The target was acyloxyacyl hydrolase from Ignavibacteriota, possibly a single domain of the protein.

Target sequence: MLTDSFAQQVQYGVRTGINDNHKKDLDLSVYEIYLHTVPPLYSTDNILDDLNISLEMALGVVHDKTKSSLLFSMGPTLRLINYENIVSVSTGLKPSLMTNHIFNDFDFGGTFNFKSHIALTISPNKQINLGYRFEHISNAGLYEKNPGVNFHYVEVVYVL

Starting design, an 83-residue minibinder: DDEIADKQYDYFMDFAFQMLGSIIVLIVLMAITNKVVDEVFPGASKKARKKLKSKIYKKLIKLVKKLQKKFLKDYLKKLKALQ

The predicted pose of the binder on its target:
Amino acid sequence: MLTDSFAQQVQYGVRTGINDNHKKDLDLSVYEIYLHTVPPLYSTDNILDDLNISLEMALGVVHDKTKSSLLFSMGPTLRLINYENIVSVSTGLKPSLMTNHIFNDFDFGGTFNFKSHIALTISPNKQINLGYRFEHISNAGLYEKNPGVNFHYVEVVYVL
Amino acid sequence: DDEIADKQYDYFMDFAFQMLGSIIVLIVLMAITNKVVDEVFPGASKKARKKLKSKIYKKLIKLVKKLQKKFLKDYLKKLKALQ
Repeated sequence: MLTDSFAQQVQYGVRTGINDNHKKDLDLSVYEIYLHTVPPLYSTDNILDDLNISLEMALGVVHDKTKSSLLFSMGPTLRLINYENIVSVSTGLKPSLMTNHIFNDFDFGGTFNFKSHIALTISPNKQINLGYRFEHISNAGLYEKNPGVNFHYVEVVYVL
Repeated sequence: DDEIADKQYDYFMDFAFQMLGSIIVLIVLMAITNKVVDEVFPGASKKARKKLKSKIYKKLIKLVKKLQKKFLKDYLKKLKALQ
């Protein structure tokens, strides 16, 4: 039996981000393409109205001036607040893999890391979402080093 | 100094996102439980399935709370070591 096309409705987007200025000598940038599956993985009938769980998959590049890494991640996204489908707040957690964890002035500690994010999205129409995303990347102590790093992104999503 | 303040910020951010991540895991595991119980026990009454889900939810909450307590203890230990 084939899955209903509603379960495979897809939003896809691009985002670009830079590390926060907390670490003055660190100059990392990220570019990602990503997609979300729609409808959500879970709808709750409890007090948390509009809570939707969806899956995000992302492929991108993180780089400094001379070194780069591919970056693949996949994980759930929760919509926490949704005002009229115009403004929303979401959060998510994505296990991630990277091809190179060592950069000129920063070491992620290993190739496997967790990405955690909070995002604000504005939907000027039903086909376009614009967003800001704050993301923390760390390996949660799986490796000897776990310095952690934060990124600020801008996003554009096209809703199919 | 600046180095100590940078470490305090890093430890807090790691702790904050560990707490957030644990809540996300809890919600996802509860969603999976809801779906699996309905699919494994379709012949059981709705009341019986709800009771089983509730028992599993309580165990998941207890496990996540234990993990969150560990994250808090680790964070406080790191802060104390900076002093």

The site ran across the target's strands, including Pro76, Leu78, Leu93, Ile118, Phe134 and His136, and reached loops carrying His22 and Tyr42. The binder lay against it with its first helix. All structures and binding outcomes described here were computed, not measured.

## Mutant 1

Y9P replaced the binder's Tyr9, which hydrogen-bonded to target Asp20 and rested against His22. Predicted binding was much weaker, and no reliable complex emerged. Proline probably disturbed the helix as well as removing the ring and its hydroxyl.

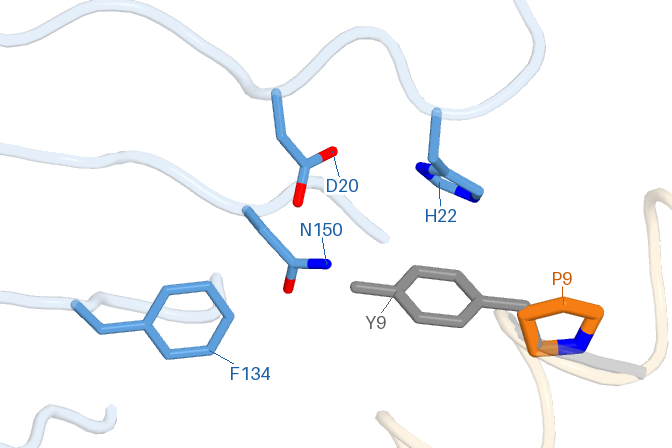
Y9P beside target Asp20 and His22, with the old side chain gray, the new one orange and target residues blue. Each close-up shows one of several predicted models, with close polar atoms joined by dashes; a bond that most other predictions lack is treated as absent in the text.

## Mutant 2

D14L/F17L/I24V/V28E changed four contacting residues. Binder Asp14 had hydrogen-bonded to target His136 and Ser138, while Phe17 lay against target Ser116, Phe134 and His136. Binder Ile24 had covered target Leu78, Thr91, Gly92 and Leu93, and Val28 met target Pro76.

The result was a large predicted loss, with no dependable placement. Lost hydrogen bonds, smaller hydrophobic groups or a charge near nonpolar surface could each have contributed.

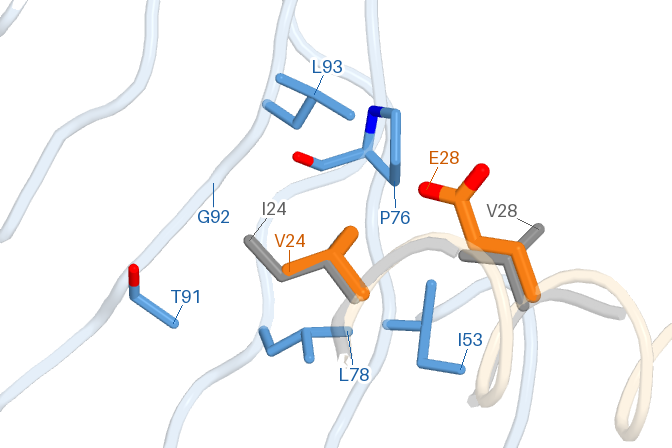
I24V and V28E overlaid on the incumbent's pose, near target Pro76, Leu78 and Leu93.

## Mutant 3

D10Q/D14T/F17Q/I24V altered three of the same positions plus Asp10, which had a hydrogen bond to target His22 and a salt bridge to Lys23. The set was predicted to diminish binding greatly. The binder's position became uncertain, possibly because it lost both a charge pair and aromatic packing.

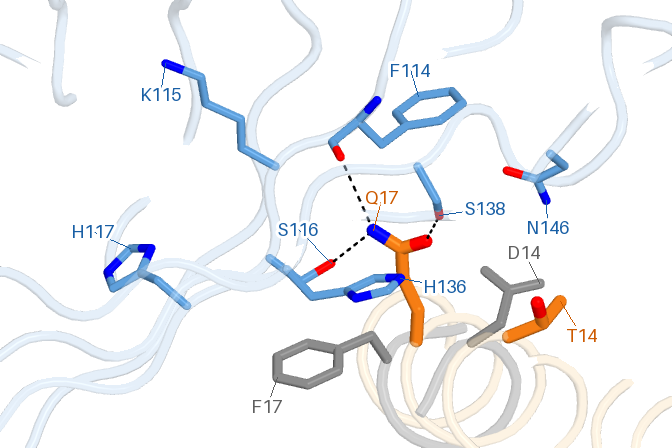
F17Q and D14T near target Ser116, His136 and Ser138.

## Mutant 4

D10N/F17L/L20I/I27T replaced binder Asp10 and Phe17, together with Leu20, which touched target Ile118, and Ile27, which touched target Leu78. Predicted binding was far weaker, and no contacts could be trusted. Reshaping several packing residues at once may have spoiled the fit to the strands.

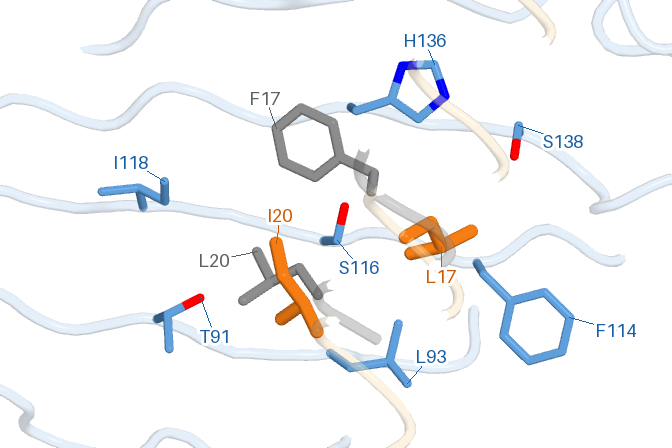
F17L and L20I near target Ser116, Ile118 and His136.

## Mutant 5

A5V/D10E/D14E/A31V lengthened both hydrogen-bonding aspartates and enlarged Ala31, which sat against target Tyr42. Binder Ala5 had no regular partner. A large predicted loss followed, without a credible bound arrangement. Charge was conserved, so side-chain size or valine's lower helix propensity were likelier causes.

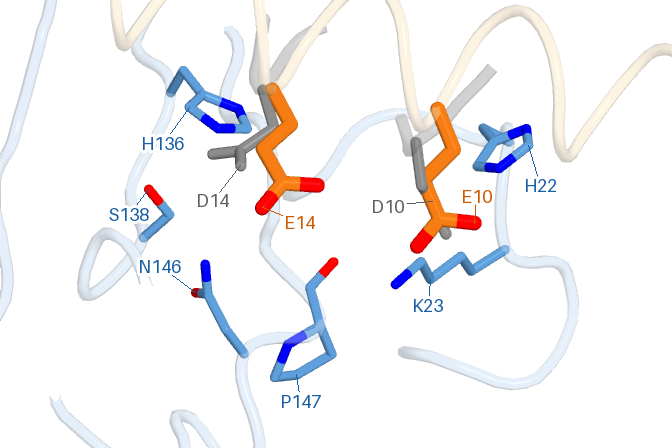
D14E and D10E overlaid on the incumbent's pose, near target His22, Lys23, His136 and Ser138.

## Mutant 6

D14T/Q18L replaced the aspartate bonded to target His136 and Ser138 and a glutamine that grazed target Ala140. Predicted binding fell sharply, leaving the complex unresolved. Threonine, branched near the backbone, may not have reached the same polar partners, although Q18L could also have mattered.

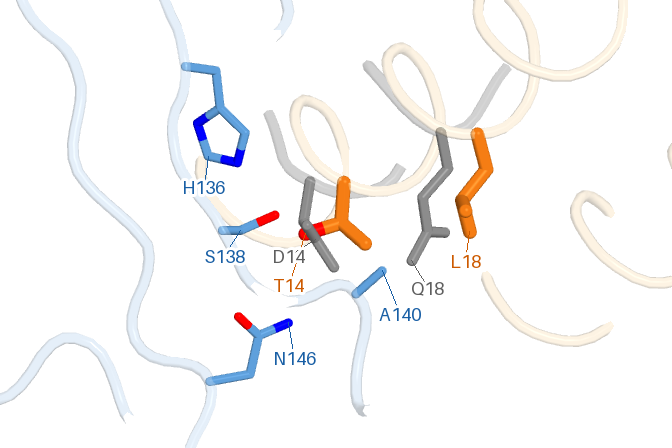
D14T and Q18L near target His136, Ser138 and Ala140.

## Mutant 7

V36T/F71I changed one residue in each binder helix, neither in regular contact with the target. Predicted binding was stronger, and this mutant replaced the starting design as the incumbent.

The new residues also stayed off the interface. Elsewhere, binder Asp14 gained a hydrogen bond to target Asn146, Gln18 settled against target Ala140, and Tyr9 lost its bond to target Asp20. The helices may have shifted subtly, but direct contacts did not explain the gain.

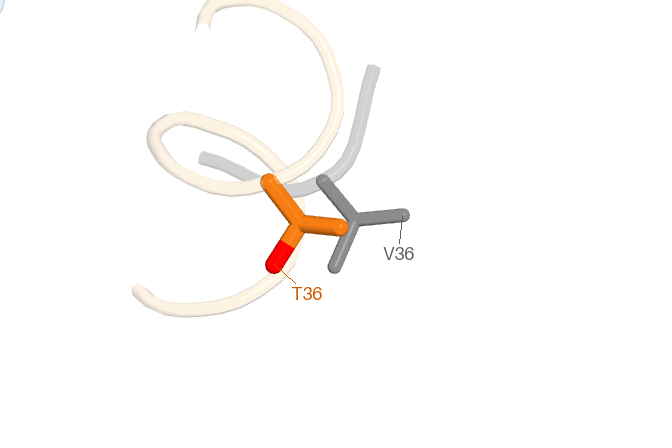
V36T, with no target residue close enough to draw.

## Mutant 8

D6S/I24N/V25Y/K46H replaced Asp6, which touched and hydrogen-bonded to target His22, and Ile24 on the target's Leu78–Leu93 patch. Binder Val25 had brushed target Leu93, and Lys46 had no lasting contact. The mutations were predicted to diminish binding severely. No reliable placement remained, plausibly because polar asparagine suited that hydrophobic patch poorly.

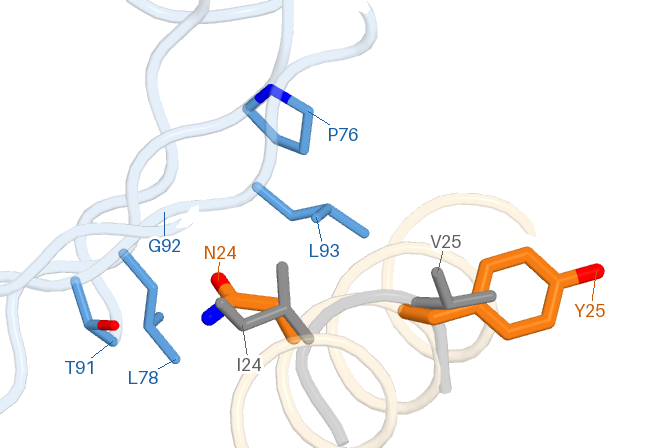
I24N and V25Y near target Leu78, Thr91 and Leu93.

## Mutant 9

F17S/V28Y/N34L/K35V removed the Phe17 ring and enlarged Val28 beside target Pro76. In the incumbent, Asn34 touched target Thr44 and hydrogen-bonded to target Asn46, while Lys35 lacked a partner. The predicted loss was large and the binding geometry unclear. Missing packing at position 17 and crowding at 28 were both possible causes.

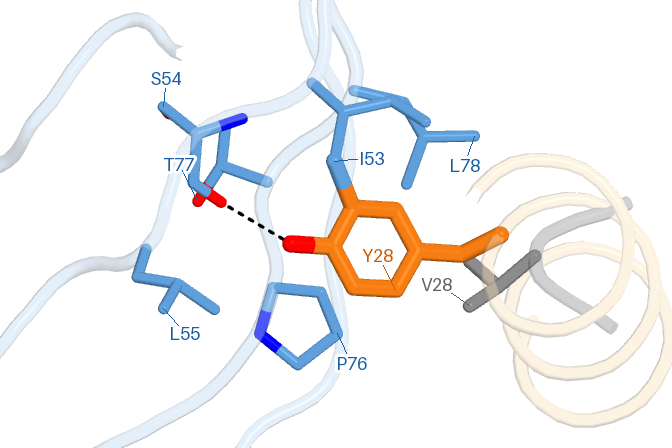
V28Y near target Ile53, Pro76 and Leu78.

## Mutant 10

D6E/Y9R/D10T/E39H changed three binder residues around target His22, including the partner of target Lys23, plus the noncontacting Glu39. Predicted binding was much weaker.

Binder Glu6 still leaned on target His22 but made no hydrogen bond, and Arg9 only skimmed it. Thr10 grazed target Pro147, and His39 remained free. Dismantling the polar contacts at this loop probably accounted for the loss.

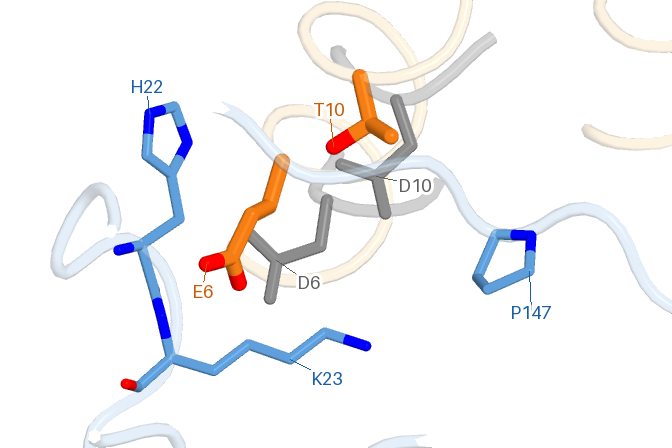
D6E and D10T near target His22, Lys23 and Pro147.

## Mutant 11

L20H/V25I/K35H/E39W altered Leu20 against target Ile118, Val25 at the edge of target Leu93, and two residues without regular contacts. Predicted binding dropped steeply, and the binder could not be placed with confidence. Histidine may have been too polar for the leucine's position.

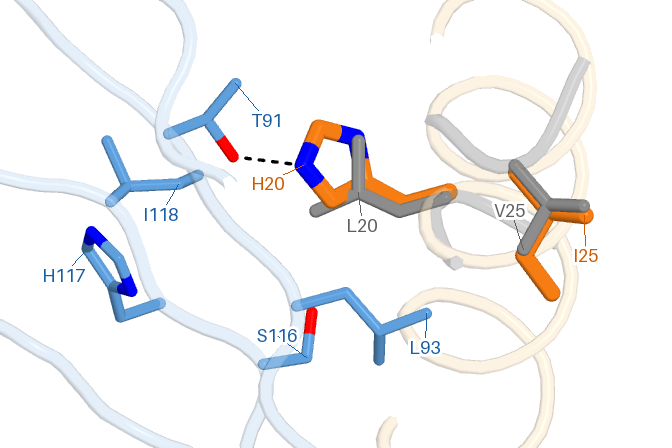
L20H and V25I near target Leu93 and Ile118.

## Mutant 12

Y9H/Q18R/L20Q/V25I replaced residues that met target His22, Ala140, Ile118 and, lightly, Leu93. This brought a large predicted loss.

New contacts did form. Binder Arg18 bonded to the backbone of target Ala140, Gln20 bonded to target Thr91 and Ser116, and Ile25 pressed against target Leu93. However, packing around target His22 loosened, the Ile118 contact disappeared, and binder Asp14 lost its bonds to target His136 and Ser138. The added hydrogen bonds apparently did not repay those losses.

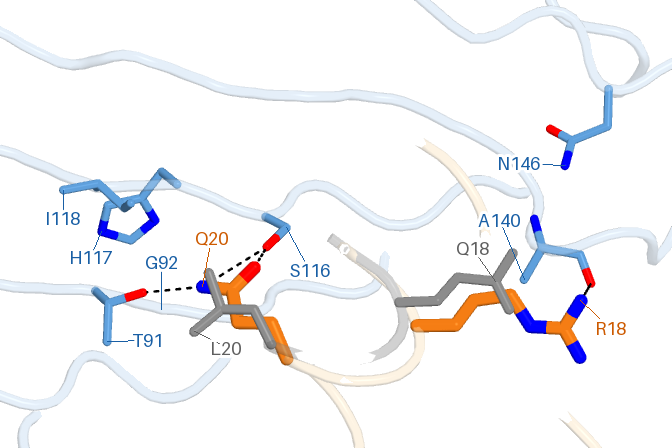
L20Q and Q18R near target Thr91, Ser116, Ile118 and Ala140.

## Mutant 13

F17A/Y57N removed the ring lying on target Ser116, Phe134 and His136, along with a noncontacting tyrosine in the second helix. Predicted binding was far weaker. Binder Ala17 reached only target His136, suggesting that a methyl group left the space unfilled. Y57N might also have destabilized the binder itself.

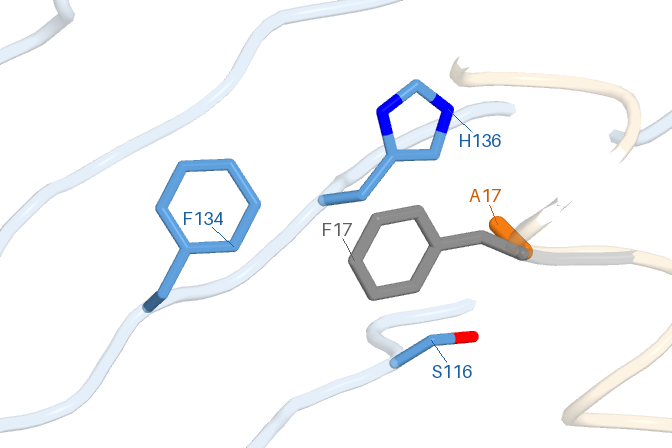
F17A beside target Ser116, Phe134 and His136.

## Mutant 14

F17M/V28L put other hydrophobic residues at the contacts with target Phe134 and Pro76. The pair was predicted to diminish binding greatly and gave no trustworthy complex. Shape therefore seemed to matter beyond hydrophobicity at one or both positions.

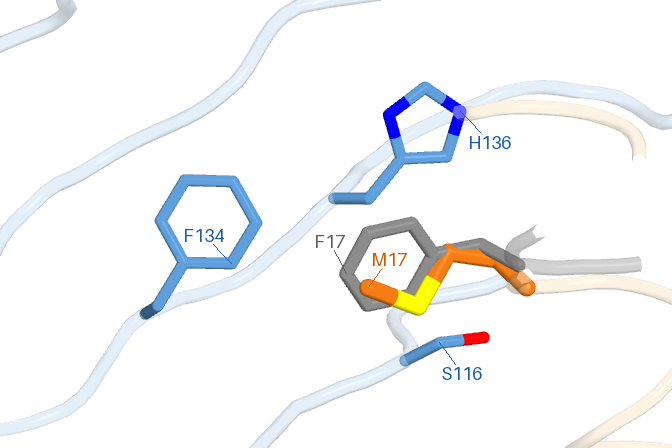
F17M beside target Ser116, Phe134 and His136.

## Mutant 15

D14N exchanged the carboxylate bonded to target His136, Ser138 and Asn146 for an amide. It was predicted to boost binding and was carried into the new incumbent.

Binder Asn14 kept the bond to target His136, lost Ser138, and bonded to the backbone of target Asn146 and Pro147. Asparagine has aspartate's reach but can also donate hydrogen bonds and costs less to remove from water, which probably suited this loop.

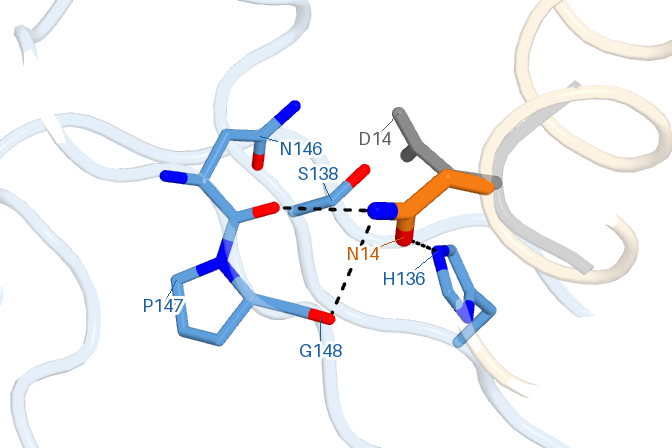
D14N near target His136, Ser138, Asn146 and Pro147.

## Mutant 16

M13Q/I24Y/A31D/I32L changed Ile24 on the target's leucine patch and Ala31 on target Tyr42. Binder Met13 had lightly touched target Phe134, His136 and Asn150, and Ile32 had brushed target Tyr42. Predicted binding was much weaker, with no settled arrangement. Tyrosine's bulk or a charge against the target's aromatic ring may have prevented close approach.

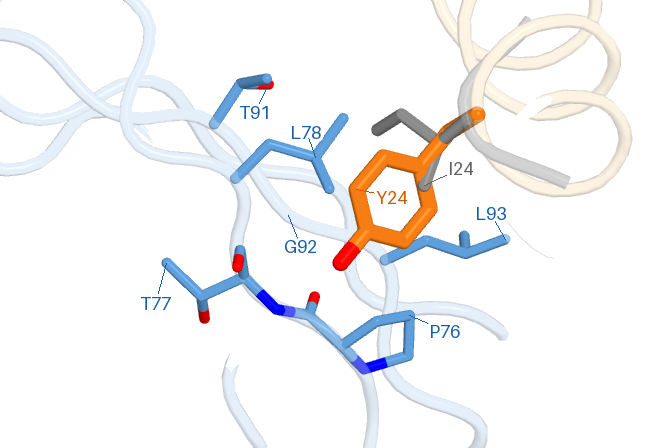
I24Y overlaid on the incumbent's pose, near target Leu78, Gly92 and Leu93.

## Mutant 17

F17L/Q18M/I24L/I32M replaced the strand-facing Phe17 and Ile24, plus Gln18 on target Ala140 and Ile32 near target Tyr42. A large predicted loss resulted, and the interface could not be defined. Leucine perhaps reproduced neither the flat ring nor isoleucine's branching, though the effects were not separated.

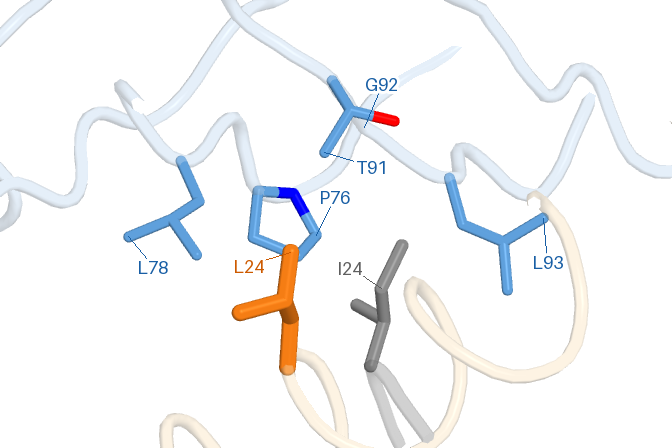
I24L near target Leu78, Thr91 and Leu93.

## Mutant 18

F15Y/G21S/I27V/K50Q changed Gly21, which scarcely reached target Leu93, and Ile27 on target Leu78. Binder Phe15 and Lys50 had no regular contacts. There was a predicted gain, and the mutant became the incumbent.

Binder Ser21 now packed against target Leu93, Val27 kept the contact with target Leu78, and Gln18 no longer packed against target Ala140. Tyr15 and Gln50 stayed off the interface. Replacing glycine may have filled a gap and steadied the helix, but no single mutation could be credited.

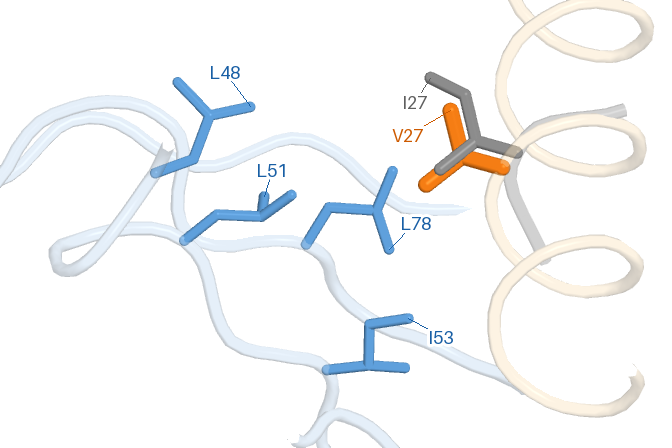
I27V near target Leu48, Leu51, Ile53 and Leu78.

## The final design

Mutant 18 was the best overall, carrying D14N/F15Y/G21S/I27V/V36T/K50Q/F71I. Its predicted binding was far stronger than the starting design's, and its interface was modelled with confidence.

Final sequence: DDEIADKQYDYFMNYAFQMLSSIIVLVVLMAITNKTVDEVFPGASKKARQKLKSKIYKKLIKLVKKLQKKILKDYLKKLKALQ

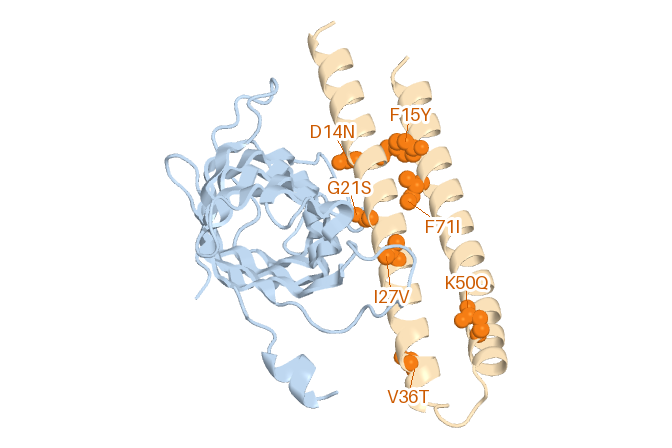
The final complex, with the target pale blue, the binder pale orange and side chains that differ from the start as orange spheres.

## What the target wanted

The predictions favored a helix with a closely fitted hydrophobic face. Binder Phe17 lay on target Ser116, Phe134 and His136, Leu20 on target Ile118, and Ile24 on the target's Leu78–Leu93 patch. Compact binder residues completed the face: Ser21, Val27, Val28 and Ala31.

At the polar end, they favored binder Asp6 and Tyr9 around target His22, with Tyr9 again bonded to target Asp20 in the final model. Position 14 did best with a short, neutral amide beside target His136 and the Asn146 backbone. This was the only gain traced to a single mutation.

The predictions disfavored proline at position 9. Every mutant that replaced binder Phe17, Leu20, Ile24 or Val28 also showed a large predicted loss, even with similar side chains, although other mutations always came along. The favored course was to preserve those shapes and keep charge and extra bulk off the hydrophobic face.